User: The target is a bacterial DUF3303 domain-containing protein: MKIITNVELSLGYEHWKKLMLENEKFRQENQINLLAYGHEEGNENKVWAVTEVPSMEHLAGVMNKPEMIKVREEAGAIIETQKMIKLVE

The starting nanobody, numbered sequentially along its chain, is: QVQLVESGGGMVQPGGSLRLSCAASGFTFSDYWMSWVRRAPGKGPEWVSYINFDGSEKLYADSVKGRFTISRDNAKNTLYLQMNSLKPEDTALYYCARAVSFFQYGKYWGQGTQVTVSS

Predicted complex (target, then binder):
Amino acid sequence: MKIITNVELSLGYEHWKKLMLENEKFRQENQINLLAYGHEEGNENKVWAVTEVPSMEHLAGVMNKPEMIKVREEAGAIIETQKMIKLVE
Amino acid sequence: QVQLVESGGGMVQPGGSLRLSCAASGFTFSDYWMSWVRRAPGKGPEWVSYINFDGSEKLYADSVKGRFTISRDNAKNTLYLQMNSLKPEDTALYYCARAVSFFQYGKYWGQGTQVTVSS
């Protein structure tokens, strides 16, 4: 299934992008497929992503792993601002 | 100040049931996803379940799916976890947590209530 997310950043888009690209192997091993990403035009502190996952429960399991929480915080994601829209194809 | 107080833990035999409660105060309870997290002896925190604002969406870890039911009563600012078919592996300190995002727990959680499943 595909989801669209956005989140505000505290450390800027380039820092977020670097850490997310470095984490690609972990995402692939956990069946989390980052299909698209970018920041809003004129706002480098708000990033959008399209992600494909097996299920919401699978995603919740991965996202609550201590390593994943730490990586997202280090990337500057202000987790409290995160929003998600589930897509129906 | 955010306060979360868990209760309803105890000792129970395998196959038994328990119902946990969490009393919330210091924030607008109905504005937040809520979560149950557990910590088994010698292990780090394990996410158990999430529930959205009005209880229309519920998520469960694979290890408890079909046995545990999360619910909330926004009029009473209370979160619940009905635990059925309990196994020794469910032995843990159970925490009520305010969700930071729709499926991640944050830094606000209570002191926990102990659940012990043994013969």

Reply: All structures and binding outcomes here are computed predictions, not measurements.

User: The first step changes binder Leu59 to Asp and Phe103 to Tyr. The leucine touches target Met56 and Glu57. The phenylalanine touches target Leu59, Ala60, Met63 and Met84, and its backbone hydrogen-bonds to Asn64. Does this variant outperform the start at binding?

Reply: No, it is predicted to underperform. It has no reliable placement on the target, so its contacts are unknown, though aspartate may be repelled by target Glu57. The start remains the parent, the best design so far.

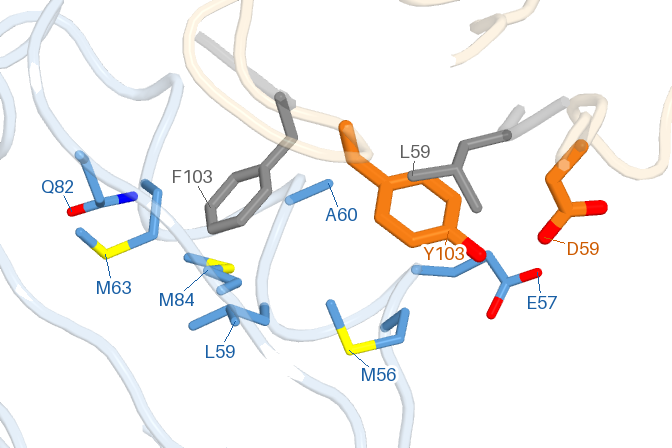
Binder Leu59 to Asp and Phe103 to Tyr, with old side chains gray, new ones orange, and target residues including Glu57 and Met63 blue. Dashes in these pictures mark polar contacts in a single prediction; only those that persist from model to model count as bonds in the text.

User: Next come binder Ser101 to Ile and Gln104 to Leu. The serine hydrogen-bonds to target Gln82, while the glutamine touches target Met63 and Ile79 and bonds to Arg72 and the Met63 backbone. Is binding stronger or weaker?

Reply: Weaker, by prediction, with an uncertain pose. Neither new side chain can form hydrogen bonds, which may explain the loss.

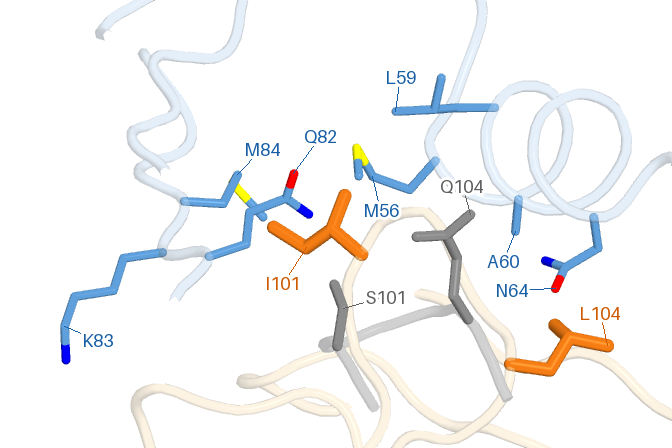
Binder Ser101 to Ile and Gln104 to Leu, with target Asn64, Gln82 and Met84.

User: Binder Phe102 rests against target Met56, Lys83 and Met84. After Phe102 to Tyr, plus Ser101 to Asn at the contact with target Gln82, how well does the nanobody bind?

Reply: Probably better than before, the predictions say, so this becomes the parent. Asn101 bonds to the backbone of target Gln82, Tyr102 still touches target Met56 and Met84, and binder Pro45 now meets target Pro66. Asparagine's longer reach may help, but neither mutation is tested alone.

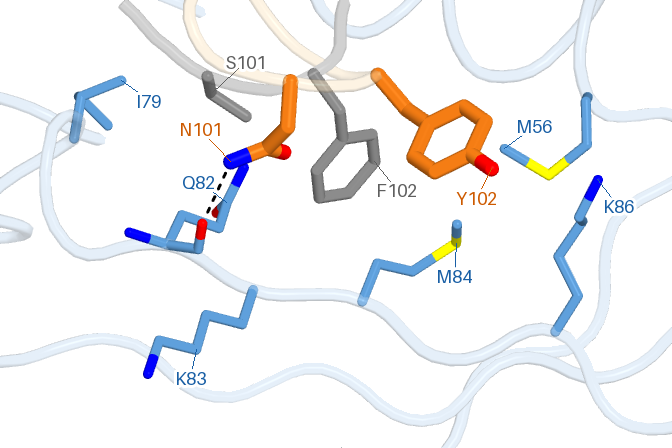
Binder Ser101 to Asn and Phe102 to Tyr, with target Met56, Gln82 and Met84.

User: Now take binder Tyr102 to Gln and Phe103 to Trp. The tyrosine lies on those two methionines, and the phenylalanine now contacts target Ile3, Thr5, Leu59, Met63, Gln82 and Met84. Does this outperform the parent?

Reply: No, it is predicted to fall far short, and no dependable pose emerges. Tryptophan may overfill a mostly nonpolar pocket, and glutamine may suit the methionines poorly.

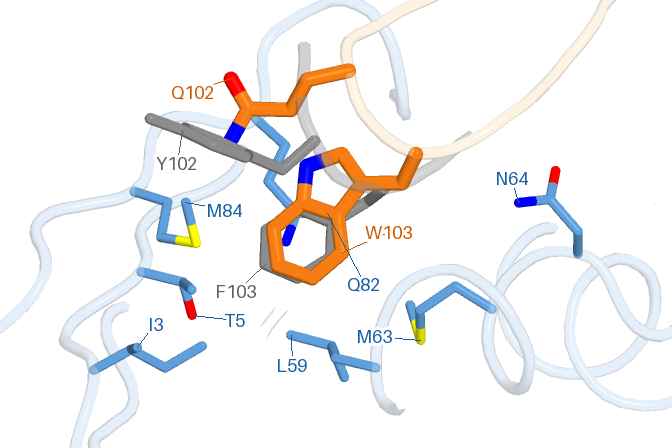
Binder Tyr102 to Gln and Phe103 to Trp, with target Ile3, Leu59, Met63 and Met84.

User: At those same contacts, do binder Tyr102 to Trp and Phe103 to Tyr make binding stronger or weaker?

Reply: Weaker, as modelled. Trp102 keeps both methionines and Tyr103 adds a hydrogen bond to target Gln82, but loses target Ile3, Thr5, Leu59 and Met84. Binder Asn101 also loses its bond. The new polar contact may not repay those losses.

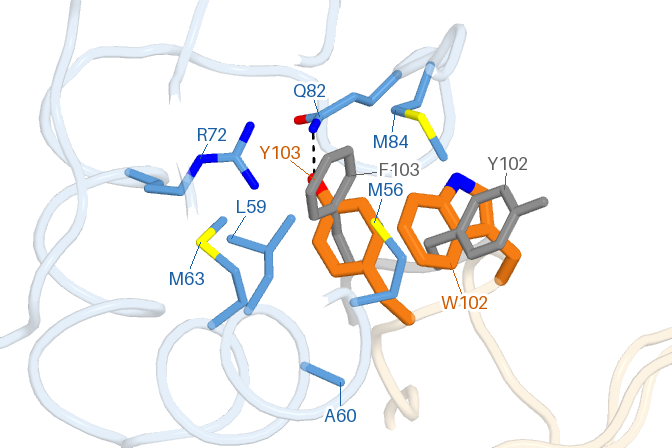
Binder Tyr102 to Trp and Phe103 to Tyr, with target Met56, Met63, Gln82 and Met84.

User: Binder Leu59 sits against target Met56 and Glu57. After Leu59 to Lys alone, how well does it bind?

Reply: Probably far less well, and the prediction gives no trustworthy pose. A nearby glutamate does not guarantee a useful salt bridge, and leucine's nonpolar packing likely matters more.

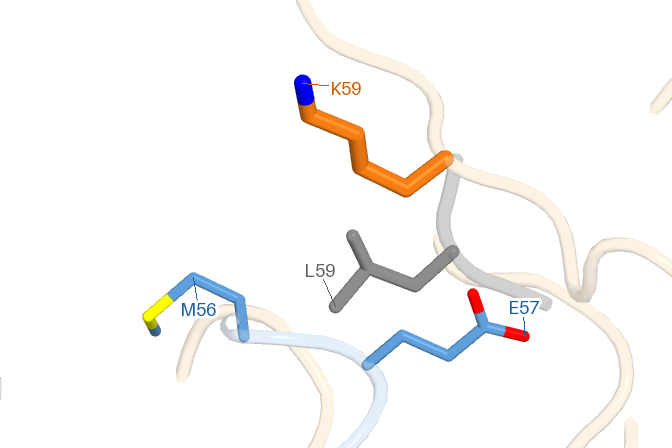
Binder Leu59 to Lys, with target Met56 and Glu57.

User: What about binder Phe103 to Tyr alone, in the pocket around target Leu59, Met63 and Met84? Does it outperform the parent?

Reply: No, it is expected to underperform. Tyr103 bonds to target Gln82 but no longer reaches Ile3 or Thr5, and binder Asn101 loses its bond. The added hydroxyl seems to keep the ring from settling as deeply.

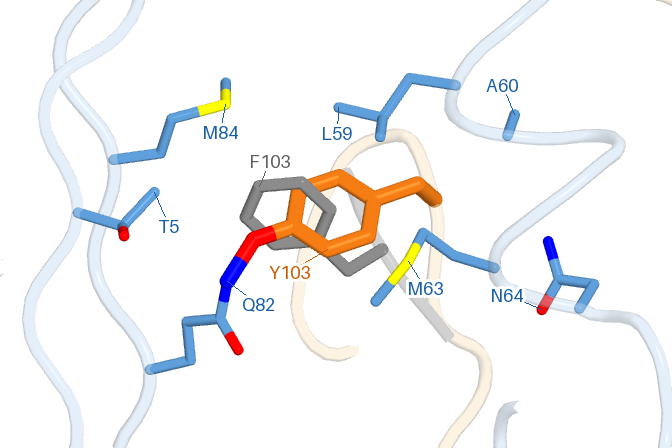
Binder Phe103 to Tyr, with target Thr5, Leu59, Met63 and Gln82.

User: Binder Tyr102 to Ile removes the ring touching target Met56 and Met84. Stronger or weaker?

Reply: Stronger, by prediction, and this is the new parent. Ile102 touches target Ala60 instead and makes a backbone hydrogen bond to Asn64. Binder Tyr50 gains contact with target Asn64, and binder Tyr60 and Lys65 with target Glu57, although binder Leu59 leaves target Met56. The smaller side chain may let the nanobody reseat against the helix.

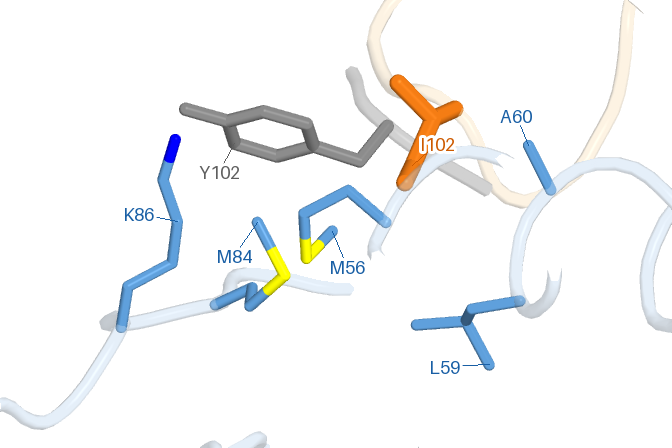
Binder Tyr102 to Ile, with target Met56, Ala60 and Met84.

User: Binder Leu59 now touches only target Glu57. After Leu59 to His, how well does it bind?

Reply: Probably much less well, with no settled placement in the prediction. A polar ring appears to be a poor substitute for leucine, even at this small contact.

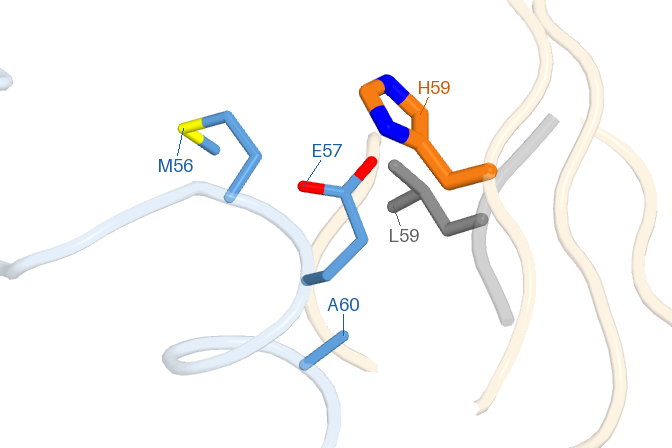
Binder Leu59 to His, with target Met56, Glu57 and Ala60.

User: This step pairs binder Phe103 to Glu with Tyr105 to Leu. The phenylalanine contacts target Leu59, Met63, Gln82 and Met84, with its backbone bonded to Arg72. The tyrosine touches target Asn64 and Ile69, with its backbone bonded to Asn64. Does the pair outperform the parent?

Reply: No, it is predicted to underperform badly, and its pose is unresolved. Burying a charge in the pocket is a plausible cause, though losing the tyrosine may contribute.

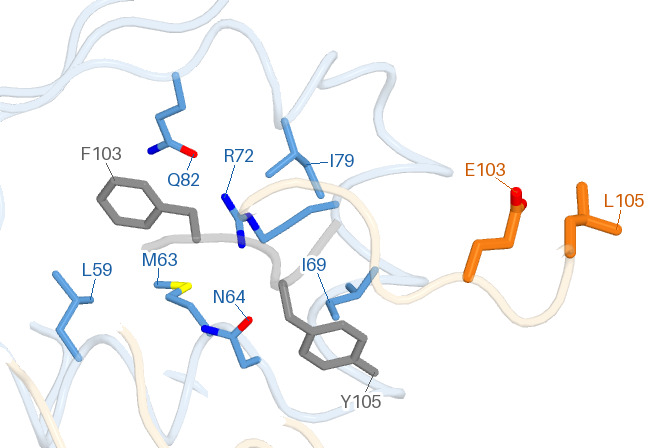
Binder Phe103 to Glu and Tyr105 to Leu, overlaid on the parent's pose, with target Met63, Asn64 and Ile69.

User: Consider binder Asn52 to Asp and Tyr105 to Pro. The asparagine has no consistent target contact, while the tyrosine lies against target Asn64 and Ile69. Stronger or weaker?

Reply: Much weaker, as computed. Asp52 finds no lasting partner, Pro105 only grazes target Asn64, and hydrogen bonds to target Ile79 and Glu73 disappear. Proline lacks a backbone NH and may distort the CDR3 loop, but the aspartate's effect cannot be separated.

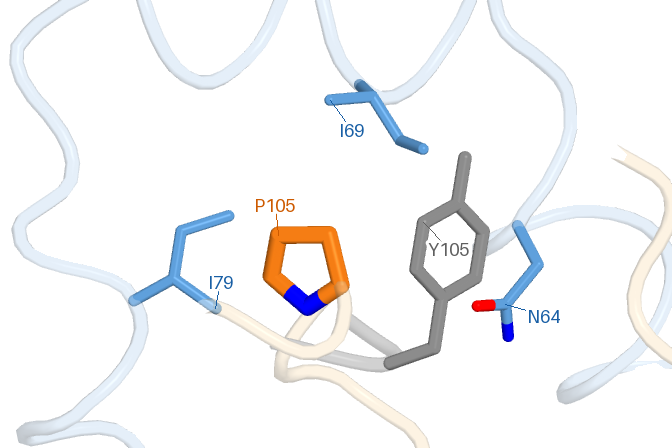
Binder Tyr105 to Pro, with target Asn64, Ile69 and Ile79.

User: Binder Leu59 touches target Glu57, and binder Asn101 bonds to the backbones of target Ile79 and Gln82. After Leu59 to Phe and Asn101 to Asp, how well does it bind?

Reply: Probably far less well, according to the predictions. Phe59 reaches target Met56 as well as Glu57, but Asp101 bonds only to target Gln82, and binder Tyr60 and Gln104 lose hydrogen bonds. Aspartate's side chain cannot donate to backbone carbonyls, and the larger ring may shift the fit.

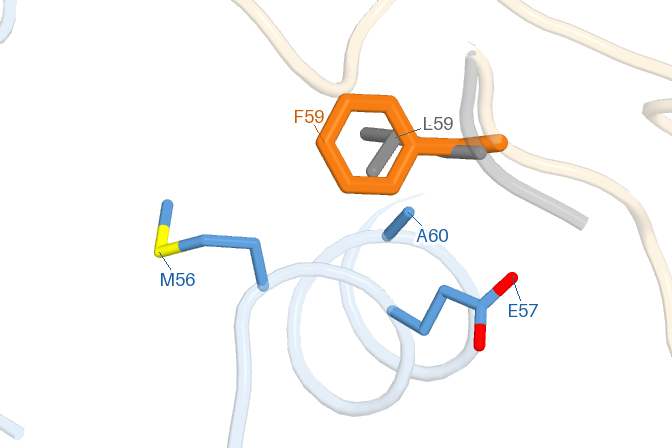
Binder Leu59 to Phe, with target Met56, Glu57 and Ala60.

User: Binder Phe103 to Lys replaces the ring among target Leu59, Met63 and Met84. Does that outperform the parent?

Reply: No, predicted binding is far poorer, with no convincing pose. This single mutation suggests that the pocket tolerates a flexible, charged side chain poorly.

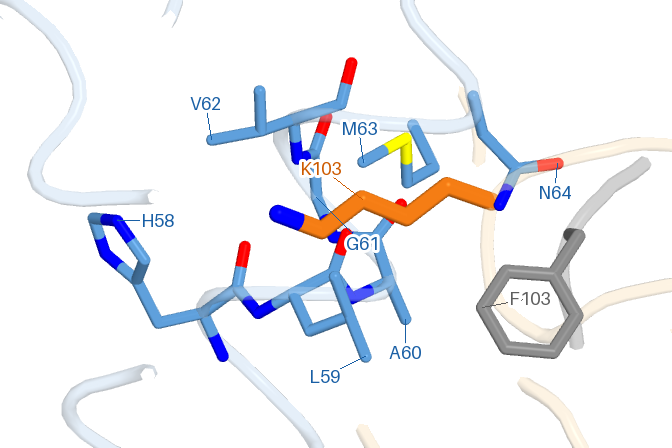
Binder Phe103 to Lys, overlaid on the parent's pose, with target Leu59, Ala60 and Met63.

User: Next are binder Lys58 to Tyr and Gln104 to Tyr. The lysine just brushes target Glu57, while the glutamine touches target Ile69 and Ile79 and bonds to Glu73. Stronger or weaker?

Reply: Stronger, as modelled, and both mutations carry forward. Tyr58 stays marginal. Tyr104 keeps both isoleucines and trades the Glu73 bond for a backbone bond to target Asn64, while binder Leu59 regains target Met56. A ring may suit the isoleucines, though the gain belongs to the pair.

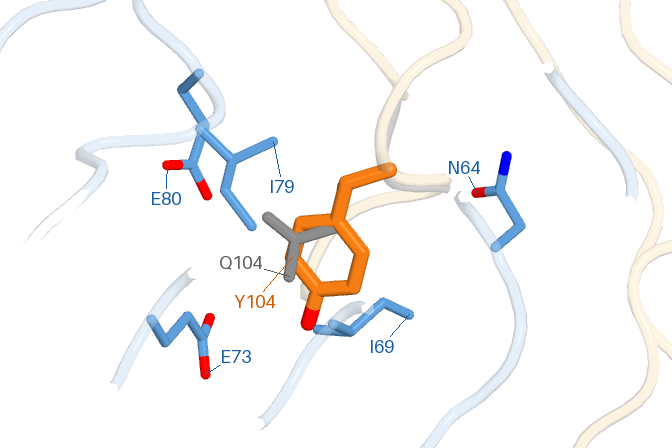
Binder Gln104 to Tyr, with target Asn64, Ile69, Glu73 and Ile79.

User: Binder Phe103 still fills its pocket, with its backbone bonded to target Arg72. After Phe103 to Asp, how well does it bind?

Reply: Probably far less well, by prediction. Asp103 forms a salt bridge with target Arg72, touches Ile79 and bonds to Gln82, but abandons target Leu59, Met63 and Met84. Polar contacts apparently cannot replace that nonpolar packing.

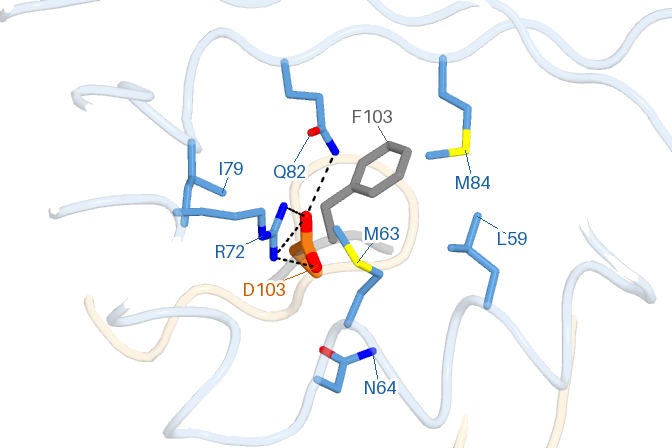
Binder Phe103 to Asp, with target Met63, Arg72, Ile79 and Gln82.

User: With binder Leu59 again touching target Met56 and Glu57, does Leu59 to His outperform this parent?

Reply: No, it is again predicted to fall far behind and cannot be placed reliably. The preference for leucine seems to hold across parents.

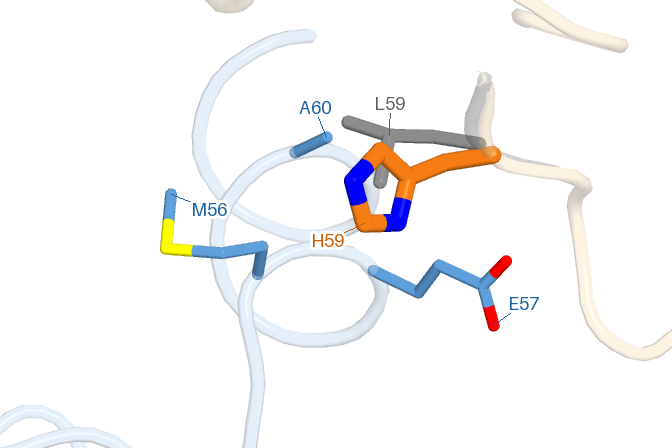
Binder Leu59 to His, overlaid on the parent's pose, with target Met56, Glu57 and Ala60.

User: Take binder Asn101 to Ser and Ile102 to Met. The asparagine bonds to the backbones of target Ile79 and Gln82, and the isoleucine contacts target Ala60 and Asn64. Stronger or weaker?

Reply: Much weaker, the predictions say. Met102 keeps those contacts and adds target Met56 and Met84, but Ser101 has no stable partner and binder Tyr50 loses target Ala60. Serine may be too short in this arrangement, and methionine may disturb the seating.

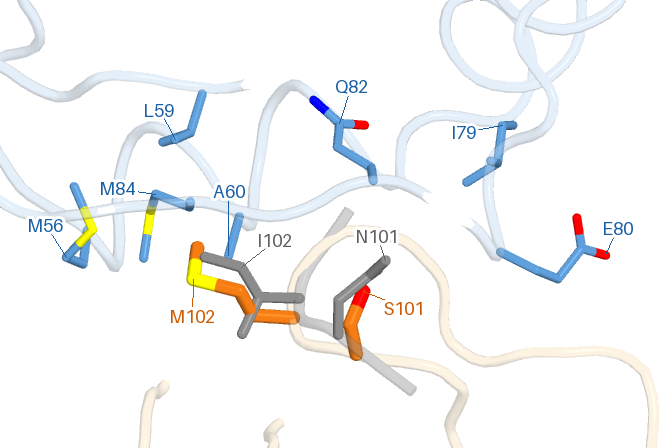
Binder Asn101 to Ser and Ile102 to Met, with target Met56, Ala60, Ile79 and Gln82.

User: Binder Phe103 occupies the pocket, and binder Tyr104 covers target Ile69 and Ile79. After Phe103 to Leu and Tyr104 to Asn, how well does it bind?

Reply: Probably less well, as computed. Leu103 stays in the pocket but misses target Met84, Asn104 keeps the tyrosine's partners, and binder Asn101 loses its bond to target Ile79. The smaller side chains may cover these surfaces less fully.

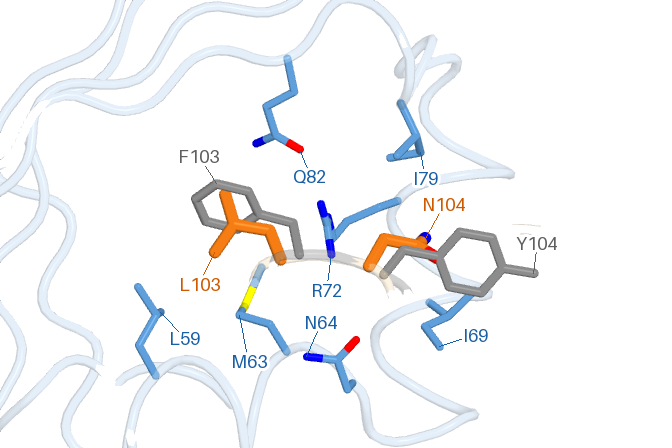
Binder Phe103 to Leu and Tyr104 to Asn, with target Leu59, Met63, Ile69 and Ile79.

User: Which design is best overall?

Reply: The one carrying Lys58 to Tyr, Ser101 to Asn, Phe102 to Ile and Gln104 to Tyr. Its interface is confidently modelled, and it is predicted to bind far better than the start: QVQLVESGGGMVQPGGSLRLSCAASGFTFSDYWMSWVRRAPGKGPEWVSYINFDGSEYLYADSVKGRFTISRDNAKNTLYLQMNSLKPEDTALYYCARAVNIFYYGKYWGQGTQVTVSS

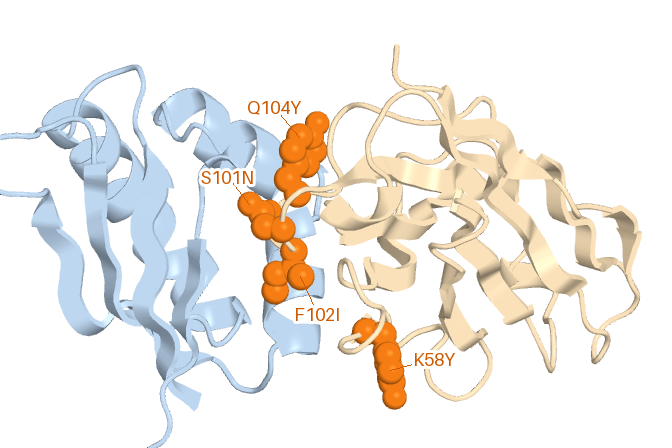
The whole final complex, with the target pale blue, the binder pale orange and side chains that differ from the start as orange spheres.

User: What does this target want from a binder?

Reply: The predictions favor a CDR3 loop anchored by Phe103 among target Leu59, Met63, Gln82 and Met84. Around it, they favor a hydrogen-bond donor like Asn101 for the backbones of target Ile79 and Gln82, a compact nonpolar Ile102 against target Ala60, and tyrosines at 104 and 105 along target Ile79, Ile69 and Asn64. The evidence for 101, 104 and 105 comes only from paired mutations.

Outside that loop, they favor binder Leu59 against target Met56 and Glu57. Binder Trp47 and Tyr50 cover target Ala60 and Asn64, while salt bridges join binder Glu57 to target Lys86 and binder Lys65 to target Glu57, though no step tests these four positions.

The predictions disfavor charge or an added hydroxyl at binder 103, charged or polar residues at binder 59, and probably proline at binder 105. Above all, they argue against trading the pocket's nonpolar packing for a new hydrogen bond or salt bridge.